The target is a DUF4258 domain-containing protein from candidate division MSBL1 archaeon SCGC-AAA382C18.

Target sequence: MKIVFSDHSLERLKQRNISRRKIREILKNPDETRNGKYGRKIAHRYENDKLIRIIYIKKGENRYVIITAYKTDPDRYGDKKWK

Starting antibody Fv, with VH and VL each numbered sequentially: VH: QVQLQESGAELVRPGASVKLSCKASGYTLTSSDMNWVKQRPGQGLEWIGNIFPGDGVINYNQKFKDKATLTVDKSSNTAYIQLSSPTSEDSAVYYCTRRYPRYDYWGQGTTLTVSA VL: DIQLTQSPALMSASPGEKVTMTCSASSSLRTVYWYQQKPRSSPKPWIYLASNLASGVPARFSGSGSGTSYSLTISSMEAEDAATYYCQQLVNSPLTFGGGTKLELK

In silico complex, binder last:
């Protein structure tokens, strides 16, 4: 498995305390995946009452380009409109 | 409260295109995906596809790619499924369901009957 | 496509009996989701992430499994548990359901 990080993603991962090892583990065996815009995919992992989201592009069988990743509340997944 | 209100039962003739609706309340449709599920009488659940209204991405089960068209109207907070050229095989209950990571919300289902 | 095979398709249990049904995946998954459906009703979320009970689900239900093998267990059958149970995977499109296990009261 070859994982490439954009410059933007490396900075965000450091700030969010998400290790490259964690990213590899999740991409290998996610809880859920979804398709996103521009050929992007989204991997989900539920851990410690948080949702870890990884937005990436899959380039072939074993090649992943990480766009960004972050942790969020699984009950507030991606949206703040539930006040 | 999150609620999904589906349109009423439909009786159509074969070939007469039909459009079923799912009106969301308690959240803005663009905040998550909307999924559609088919269930024929006495049979199991089939995932038709989903639409992500926020970015316009649609994913179809290949089985339904030429049968179903998923759309949304953001101004009315309503999702739609249109079925082309209906046959008796399309007679089923159609559910809309919103996938929240740990909480699913389901509409009550719309019964479609395609009469011979 | 990931196929989910539920077994048995139909089963009966008397009040008080332990019930176990299975969901087998054609590819390794980290988790599955379970739904309960009664006649003329929408499916209800029942177990999420393989082992967590949805809100309002009685404690007699449990879920377990990983990889290609998952199960739903009722420790002591009650009449209201008679229903059809479906598993679903959310890892790969299409987001397939199992064929269902219909549980009847004996």
């Amino acid at each position: 498995m070859k994982i490439v990080f954009s410059d933007h993603s490396l900075e965000r991962l450091k700030q969010r305390n998400i290790s490259r090892r964690k990213i590899r583990e999740i991409l290998k065996n996610p809880d859920e995946t979804r398709n996103g815009k521009y050929g992007r995919k989204i991997a989900h992992r539920y851990e410690n009452d948080k949702l870890i989201r990884i937005i990436y592009i899959k380039k072939g069988e074993n090649r992943y380009v990480i766009i960004t990743a972050y942790k969020t509340d699984p009950d507030r997944y991606g949206d703040k409109k539930w006040k | 409260q999150v609620q999904l209100q589906e349109s009423g039962a439909e009786l159509v003739r074969p070939g007469a295109s039909v459009k079923l609706s799912c009106k969301a309340s308690g959240y803005t449709l663009t905040s998550s995906d909307m999924n559609w599920v088919k269930q024929r009488p006495g049979q199991g659940l089939e995932w038709i596809g989903n639409i992500f209204p926020g970015d316009g991405v649609i994913n179809y089960n290949q089985k339904f790619k030429d049968k179903a068209t998923l759309t949304v109207d953001k101004s009315s907070n309503t999702a739609y499924i249109q079925l082309s050229s209906p046959t008796s095989e399309d007679s089923a209950v159609y559910y809309c369901t919103r996938r929240y990571p740990r909480y699913d919300y389901w509409g009550q289902g719309t019964t479609l009957t395609v009469s011979a | 496509d990931i196929q989910l095979t539920q077994s048995p398709a139909l089963m009966s249990a008397s009040p008080g009996e332990k019930v176990t049904m299975t969901c087998s995946a054609s590819s390794s998954l980290r988790t599955v989701y379970w739904y309960q459906q009664k006649p003329r009703s929408s499916p209800k979320p029942w177990i999420y992430l393989a082992s967590n009970l949805a809100s309002g689900v009685p404690a007699r239900f449990s879920g377990s499994g990983s990889g290609t093998s998952y199960s739903l267990t009722i420790s002591s059958m009650e009449a209201e548990d008679a229903a059809t149970y479906y598993c679903q995977q959310l890892v790969n499109s299409p987001l397939t359901f199992g064929g269902g296990t219909k549980l009847e009261l004996k």

All structures and binding outcomes here are computed predictions, untested by experiment.

## Mutant 1: VH D33Y

VH Asp33, in CDR-H1, formed a salt bridge with target Arg34. With D33Y, predicted binding was weaker than for the starting design. The mutant could not be placed reliably on the target, so the lost charge pairing was only a possible cause.

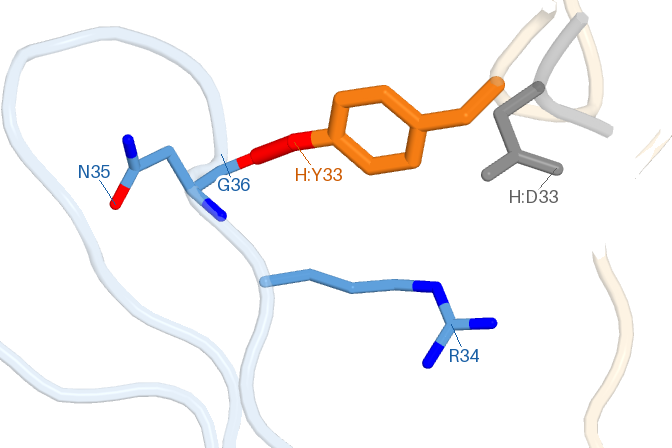
VH D33Y near target Arg34, Asn35 and Gly36, with the old side chain gray, the new one orange and target residues blue. The close-ups each come from a single predicted structure, whose polar contacts are dashed; a bond that most other predictions lack is treated as absent in the text.

## Mutant 2: VH T28G

T28G removed a CDR-H1 side chain that had no lasting contact with the target. The ranking hardly moved, and the mutation was dropped. Glycine also stayed out of the interface, which probably explained this, although VH Arg98 and Tyr100 gained hydrogen bonds to the target backbone.

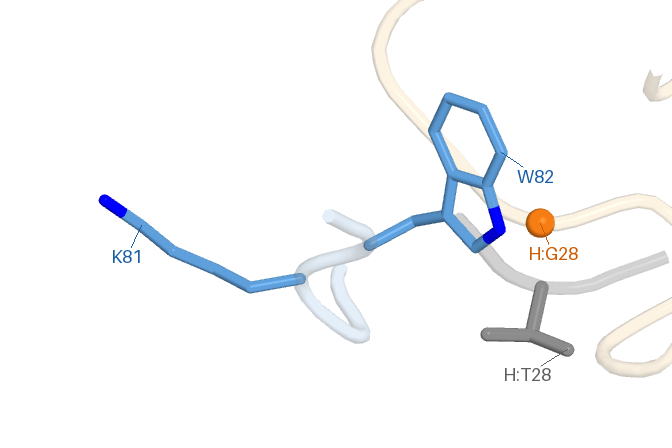
VH T28G with target Lys81 and Trp82.

## Mutant 3: VL L90F

In CDR-L3, VL Leu90 lay against target Glu32 and shared a backbone hydrogen bond with Thr33. The modelled interface improved greatly with L90F, and this mutant became the current lead.

Phenylalanine kept these contacts, its broad ring perhaps fitting better against Glu32. Elsewhere, target Arg34 switched its salt bridge from VH Asp33 to Asp55, VH Ser31 met target Tyr77, and VH Val57 reached target Asn35, so some of the benefit may have been indirect.

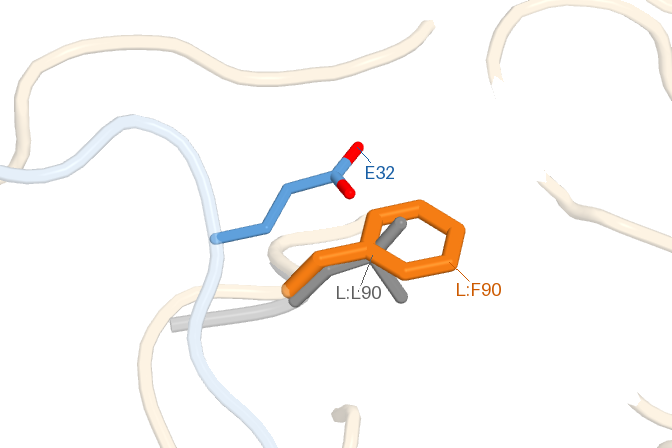
VL L90F with target Glu32.

## Mutant 4: VL V91I

V91I enlarged the neighbouring CDR-L3 residue, whose backbone hydrogen-bonded to target Thr33. It ranked far worse than the current lead. No dependable binding arrangement emerged, leaving no contacts to explain the decline.

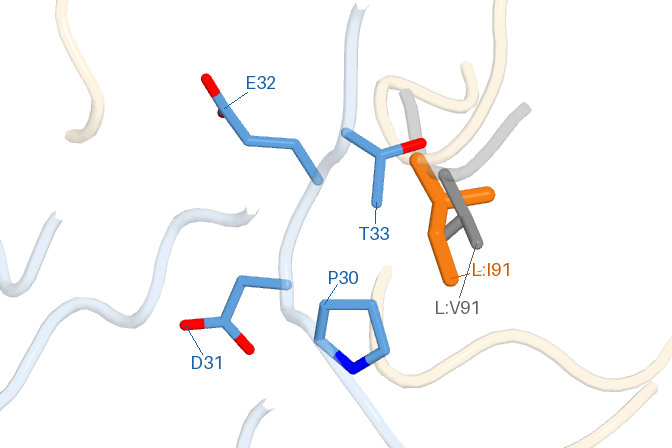
VL V91I with target Pro30 through Thr33.

## Mutant 5: VH P101F

VH Pro101, in CDR-H3, touched target Tyr46 and Pro74, and its backbone hydrogen-bonded to Tyr46. P101F was predicted to improve binding and joined VL L90F in the current lead.

Phenylalanine touched the same residues without the hydrogen bond; an aromatic ring probably covered this largely nonpolar patch better. The loop's other contacts also changed: VH Tyr100 engaged target Pro74 and VH Tyr103 reached target Gly78, while VH Arg102 lost a salt bridge with target Asp49.

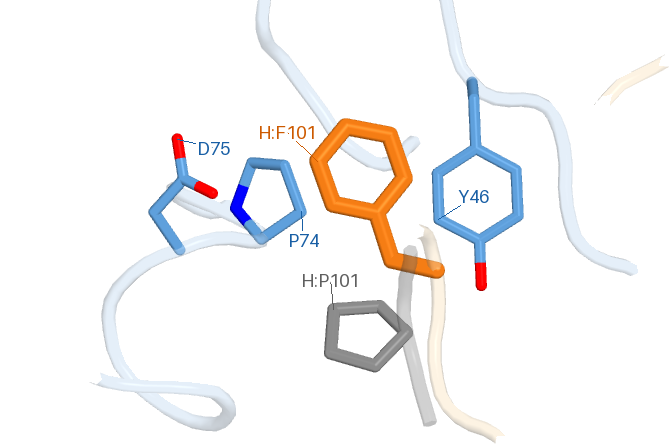
VH P101F with target Tyr46, Pro74 and Asp75.

## Mutant 6: VL V91I

V91I was made in the updated lead, where the VL Val91 backbone still bonded to target Thr33. Predicted binding was much weaker. Isoleucine preserved that bond and added packing against target Pro30 and Asp31. The extra bulk may have crowded the strand edge, though the contacts showed no clear defect.

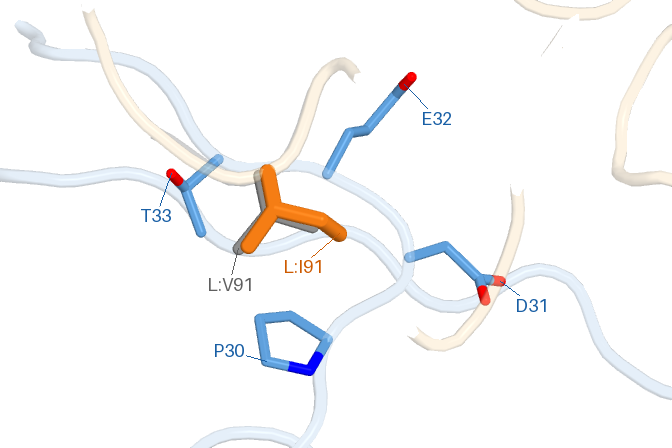
VL V91I beside target Pro30, Asp31, Glu32 and Thr33.

## Mutant 7: VH F52Y

F52Y added a hydroxyl to the CDR-H2 ring resting on target Arg34. The modelled interface was about as good as before, and the current lead stayed. Tyrosine made the same contact, suggesting that the hydroxyl added little.

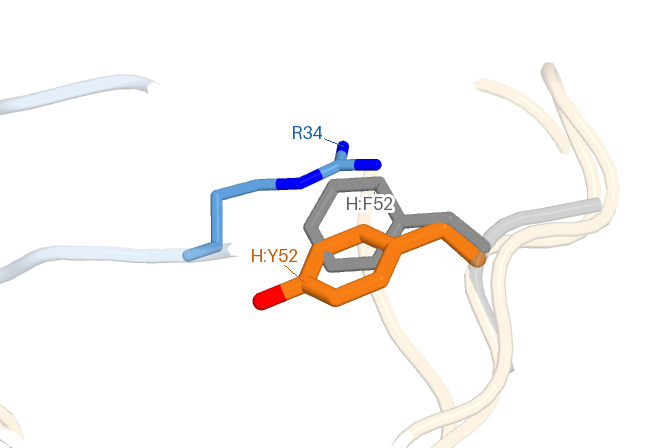
VH F52Y with target Arg34.

## Mutant 8: VH F52L

F52L exchanged that same ring on target Arg34 for a branched aliphatic side chain. This was expected to hurt binding. Leucine only grazed target Asn35, and Arg34 lost both this packing and its salt bridge with VH Asp55. Since tyrosine was tolerated, a flat aromatic face probably suited the arginine better.

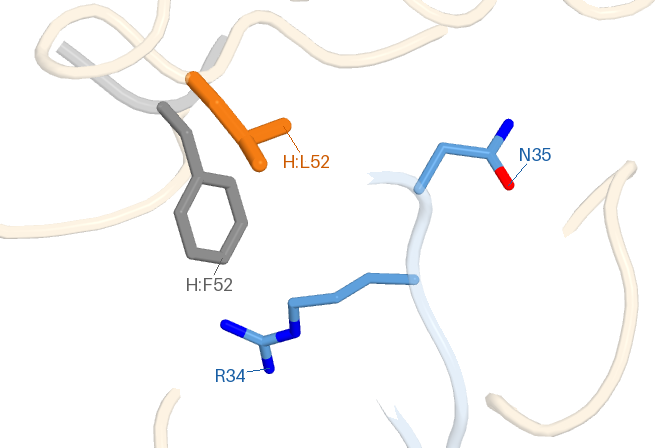
VH F52L with target Arg34 and Asn35.

## Mutant 9: VH R99W

VH Arg99, in CDR-H3, made a salt bridge with target Glu32. With R99W, the modelled interface deteriorated sharply. Tryptophan merely brushed target Arg34, the binder shifted, and CDR-H2 lost contacts with target Arg34, Asn35 and Gly36. The bulky ring apparently could not replace a polar partner for Glu32.

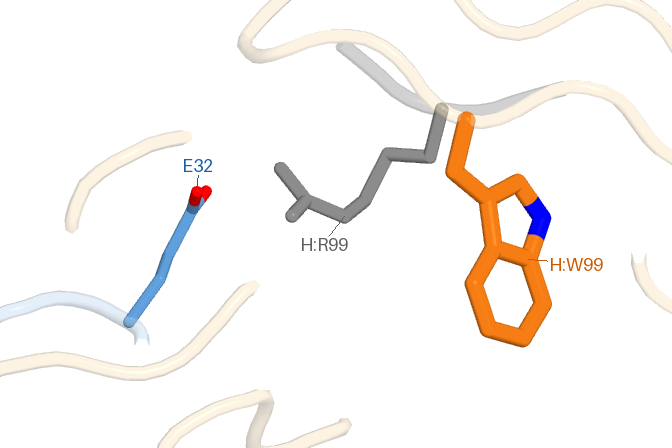
VH R99W with target Glu32.

## Mutant 10: VL T31S, V91I and N92D

T31S altered a CDR-L1 residue lying against target Asp31. In CDR-L3, V91I changed a residue backbone-bonded to target Thr33, and N92D one that scarcely reached it. Together they ranked worse than the current lead.

VL Ser31 nearly lost touch with target Asp31, VL Ile91 leaned on that residue, and VL Asp92 only skimmed target Thr33 and Lys41. V91I was a plausible cause given its behaviour alone, but the other mutations were not isolated.

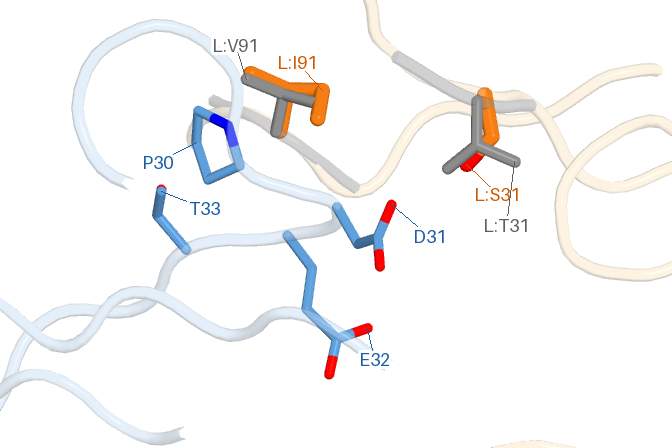
VL V91I and T31S with target Pro30 through Thr33.

## Mutant 11: VL R30S

VL Arg30, in CDR-L1, stretched across target Asn29, Pro30, Asp31 and the like-charged Arg45, forming a salt bridge with Asp31. R30S was predicted to impair binding severely. Serine hydrogen-bonded to target Asn29, Asp31 and the Pro30 backbone, but packed only against Asn29. These bonds apparently could not make up for the long side chain's broader contact.

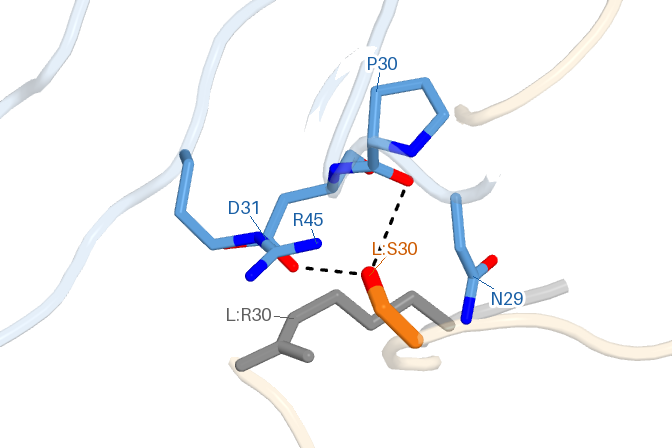
VL R30S with target Asn29, Pro30, Asp31 and Arg45.

## Mutant 12: VH V57I

V57I lengthened a CDR-H2 valine nestled against target Asn35, Gly36 and Lys37. Weaker predicted binding followed. Isoleucine retained Asn35 and Gly36 but lost Lys37, suggesting that the smaller valine fitted this stretch more closely.

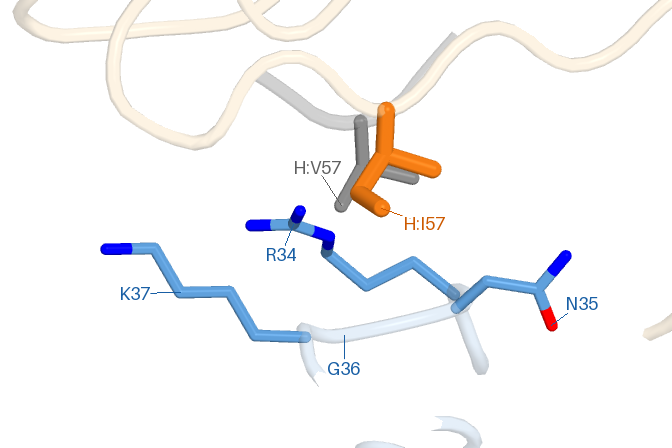
VH V57I with target Arg34 through Lys37.

## Mutant 13: VH F52Y, VL T31S and VL V91I

This mutant combined VH F52Y with VL T31S and V91I, at positions contacting target Arg34, Asp31 and Thr33, respectively. It ranked far worse. VH Tyr52 stayed on Arg34, VL Ser31 hardly reached Asp31, and VL Ile91 again lay against Asp31. Because F52Y alone was neutral and V91I alone similarly damaging, the isoleucine was the likeliest cause.

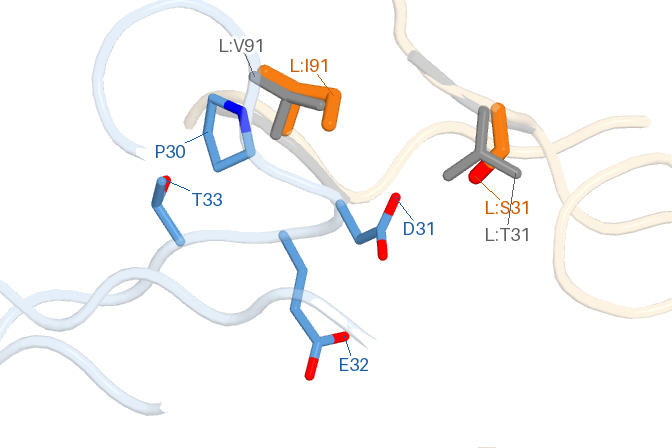
VL V91I and T31S beside target Pro30, Asp31, Glu32 and Thr33.

## Mutant 14: VH Y100E

VH Tyr100, in CDR-H3, rested on target Pro74 and Tyr77 and hydrogen-bonded to the Pro74 backbone. Y100E was expected to hurt binding badly.

Glutamate kept only the Tyr77 contact. VH Tyr103 also lost its hydrogen bond to target Asp75, and VH Asp55 its salt bridge with target Arg34. Losing the ring probably mattered, and a negative charge near Asp75 may have added repulsion.

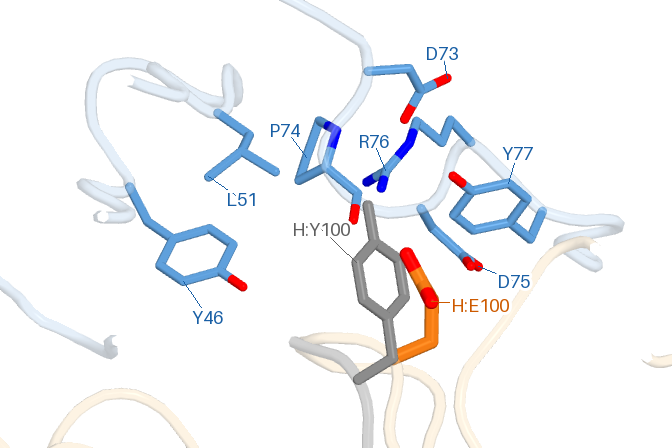
VH Y100E with target Tyr46, Leu51 and Asp73 through Tyr77.

## Mutant 15: VH F52Y, R99H and F101Y

F52Y changed the ring on target Arg34, R99H the salt-bridge partner of target Glu32, and F101Y the ring on target Tyr46 and Pro74. Predicted binding was stronger, and all three mutations entered the current lead.

VH His99 hydrogen-bonded to Glu32, the tyrosines preserved the earlier packing, and VH Asp33 regained its salt bridge with Arg34. A hydrogen bond thus seemed sufficient for Glu32. F52Y had been neutral alone, but the gain could not be assigned to any single mutation.

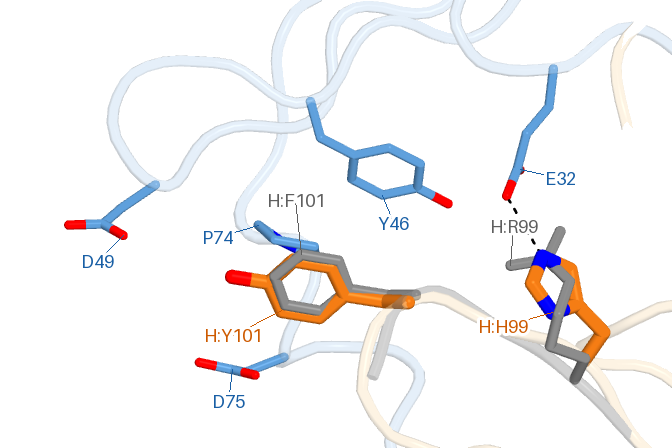
VH F101Y and R99H with target Glu32, Tyr46, Asp49, Pro74 and Asp75.

## Mutant 16: VH H99I

H99I put a nonpolar side chain in place of the histidine bonded to target Glu32. The modelled interface deteriorated greatly. Isoleucine made no stable contact, VL Tyr33 lost its own hydrogen bond to Glu32, and VL contacts with target Asn29 and Asp31 thinned. As with tryptophan, depriving the carboxylate of a polar partner was the likely cause.

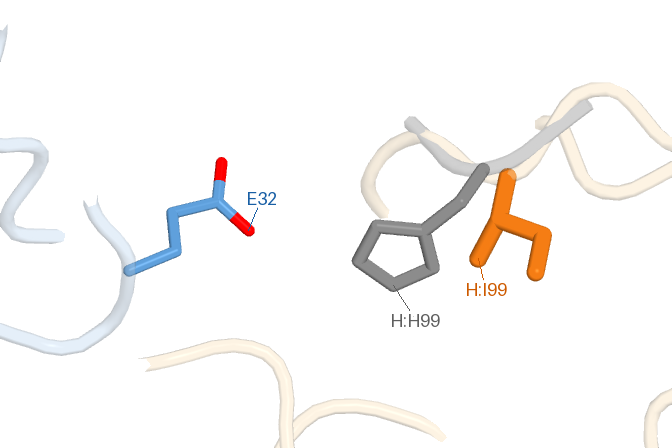
VH H99I with target Glu32.

## Mutant 17: VL R30Q

VL Arg30 now touched target Asn29, Asp31 and Arg45, still forming its salt bridge with Asp31. R30Q left predicted binding essentially unchanged and was not kept.

Glutamine covered those residues plus target Pro30, and hydrogen-bonded to Asn29 and Arg45. Relief of repulsion from Arg45 may have offset the lost salt bridge. Set beside serine, this suggested that reach mattered more than charge.

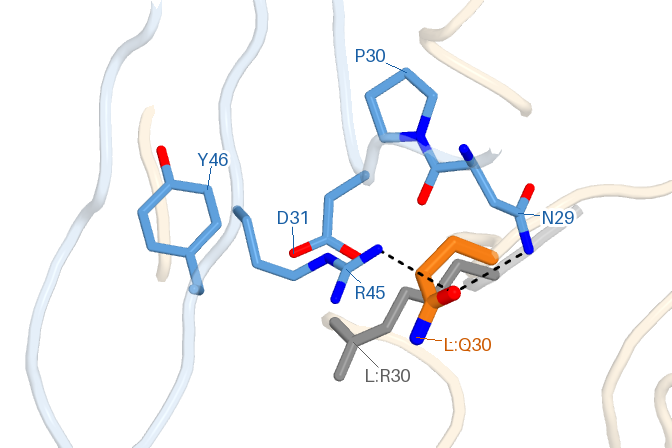
VL R30Q with target Asn29, Pro30, Asp31, Arg45 and Tyr46.

## The final design and what the predictions favored

Mutant 15 was the best design overall. Carrying VL L90F and VH F52Y, R99H and P101Y relative to the start, it ranked far better than that design and had a confidently modelled interface.

Final sequence: VH: QVQLQESGAELVRPGASVKLSCKASGYTLTSSDMNWVKQRPGQGLEWIGNIYPGDGVINYNQKFKDKATLTVDKSSNTAYIQLSSPTSEDSAVYYCTRHYYRYDYWGQGTTLTVSA VL: DIQLTQSPALMSASPGEKVTMTCSASSSLRTVYWYQQKPRSSPKPWIYLASNLASGVPARFSGSGSGTSYSLTISSMEAEDAATYYCQQFVNSPLTFGGGTKLELK

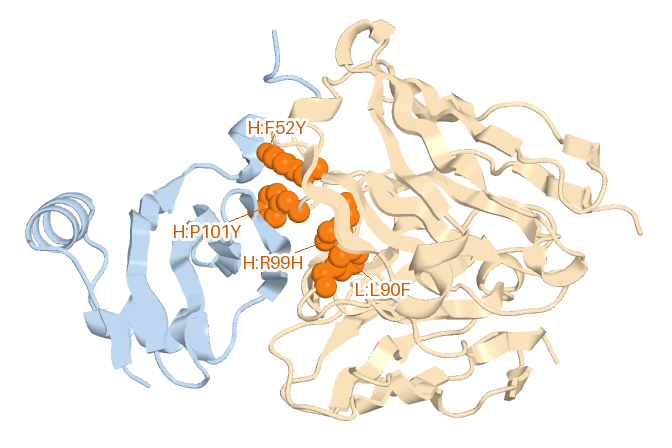
The final complex, with the target pale blue, the binder pale orange and side chains differing from the start as orange spheres.

Along the target strand from Asp31 to Lys37, the predictions favored phenylalanine at VL 90 against Glu32, and a polar partner for that carboxylate, histidine or arginine, at VH 99. Target Arg34 was best served by an aromatic ring at VH 52, with VH Asp33 and Asp55 pairing with its charge. VL 30 called for a long polar side chain, either arginine or glutamine. Over target Tyr46, Pro74 and Tyr77, the models preferred aromatic residues at VH 100 and 101.

The predictions argued against tryptophan or isoleucine at VH 99, tyrosine at VH 33, leucine at VH 52, glutamate at VH 100 and serine at VL 30. They also favored keeping valine at VH 57 and especially VL 91, where even the small step to isoleucine weakened predicted binding.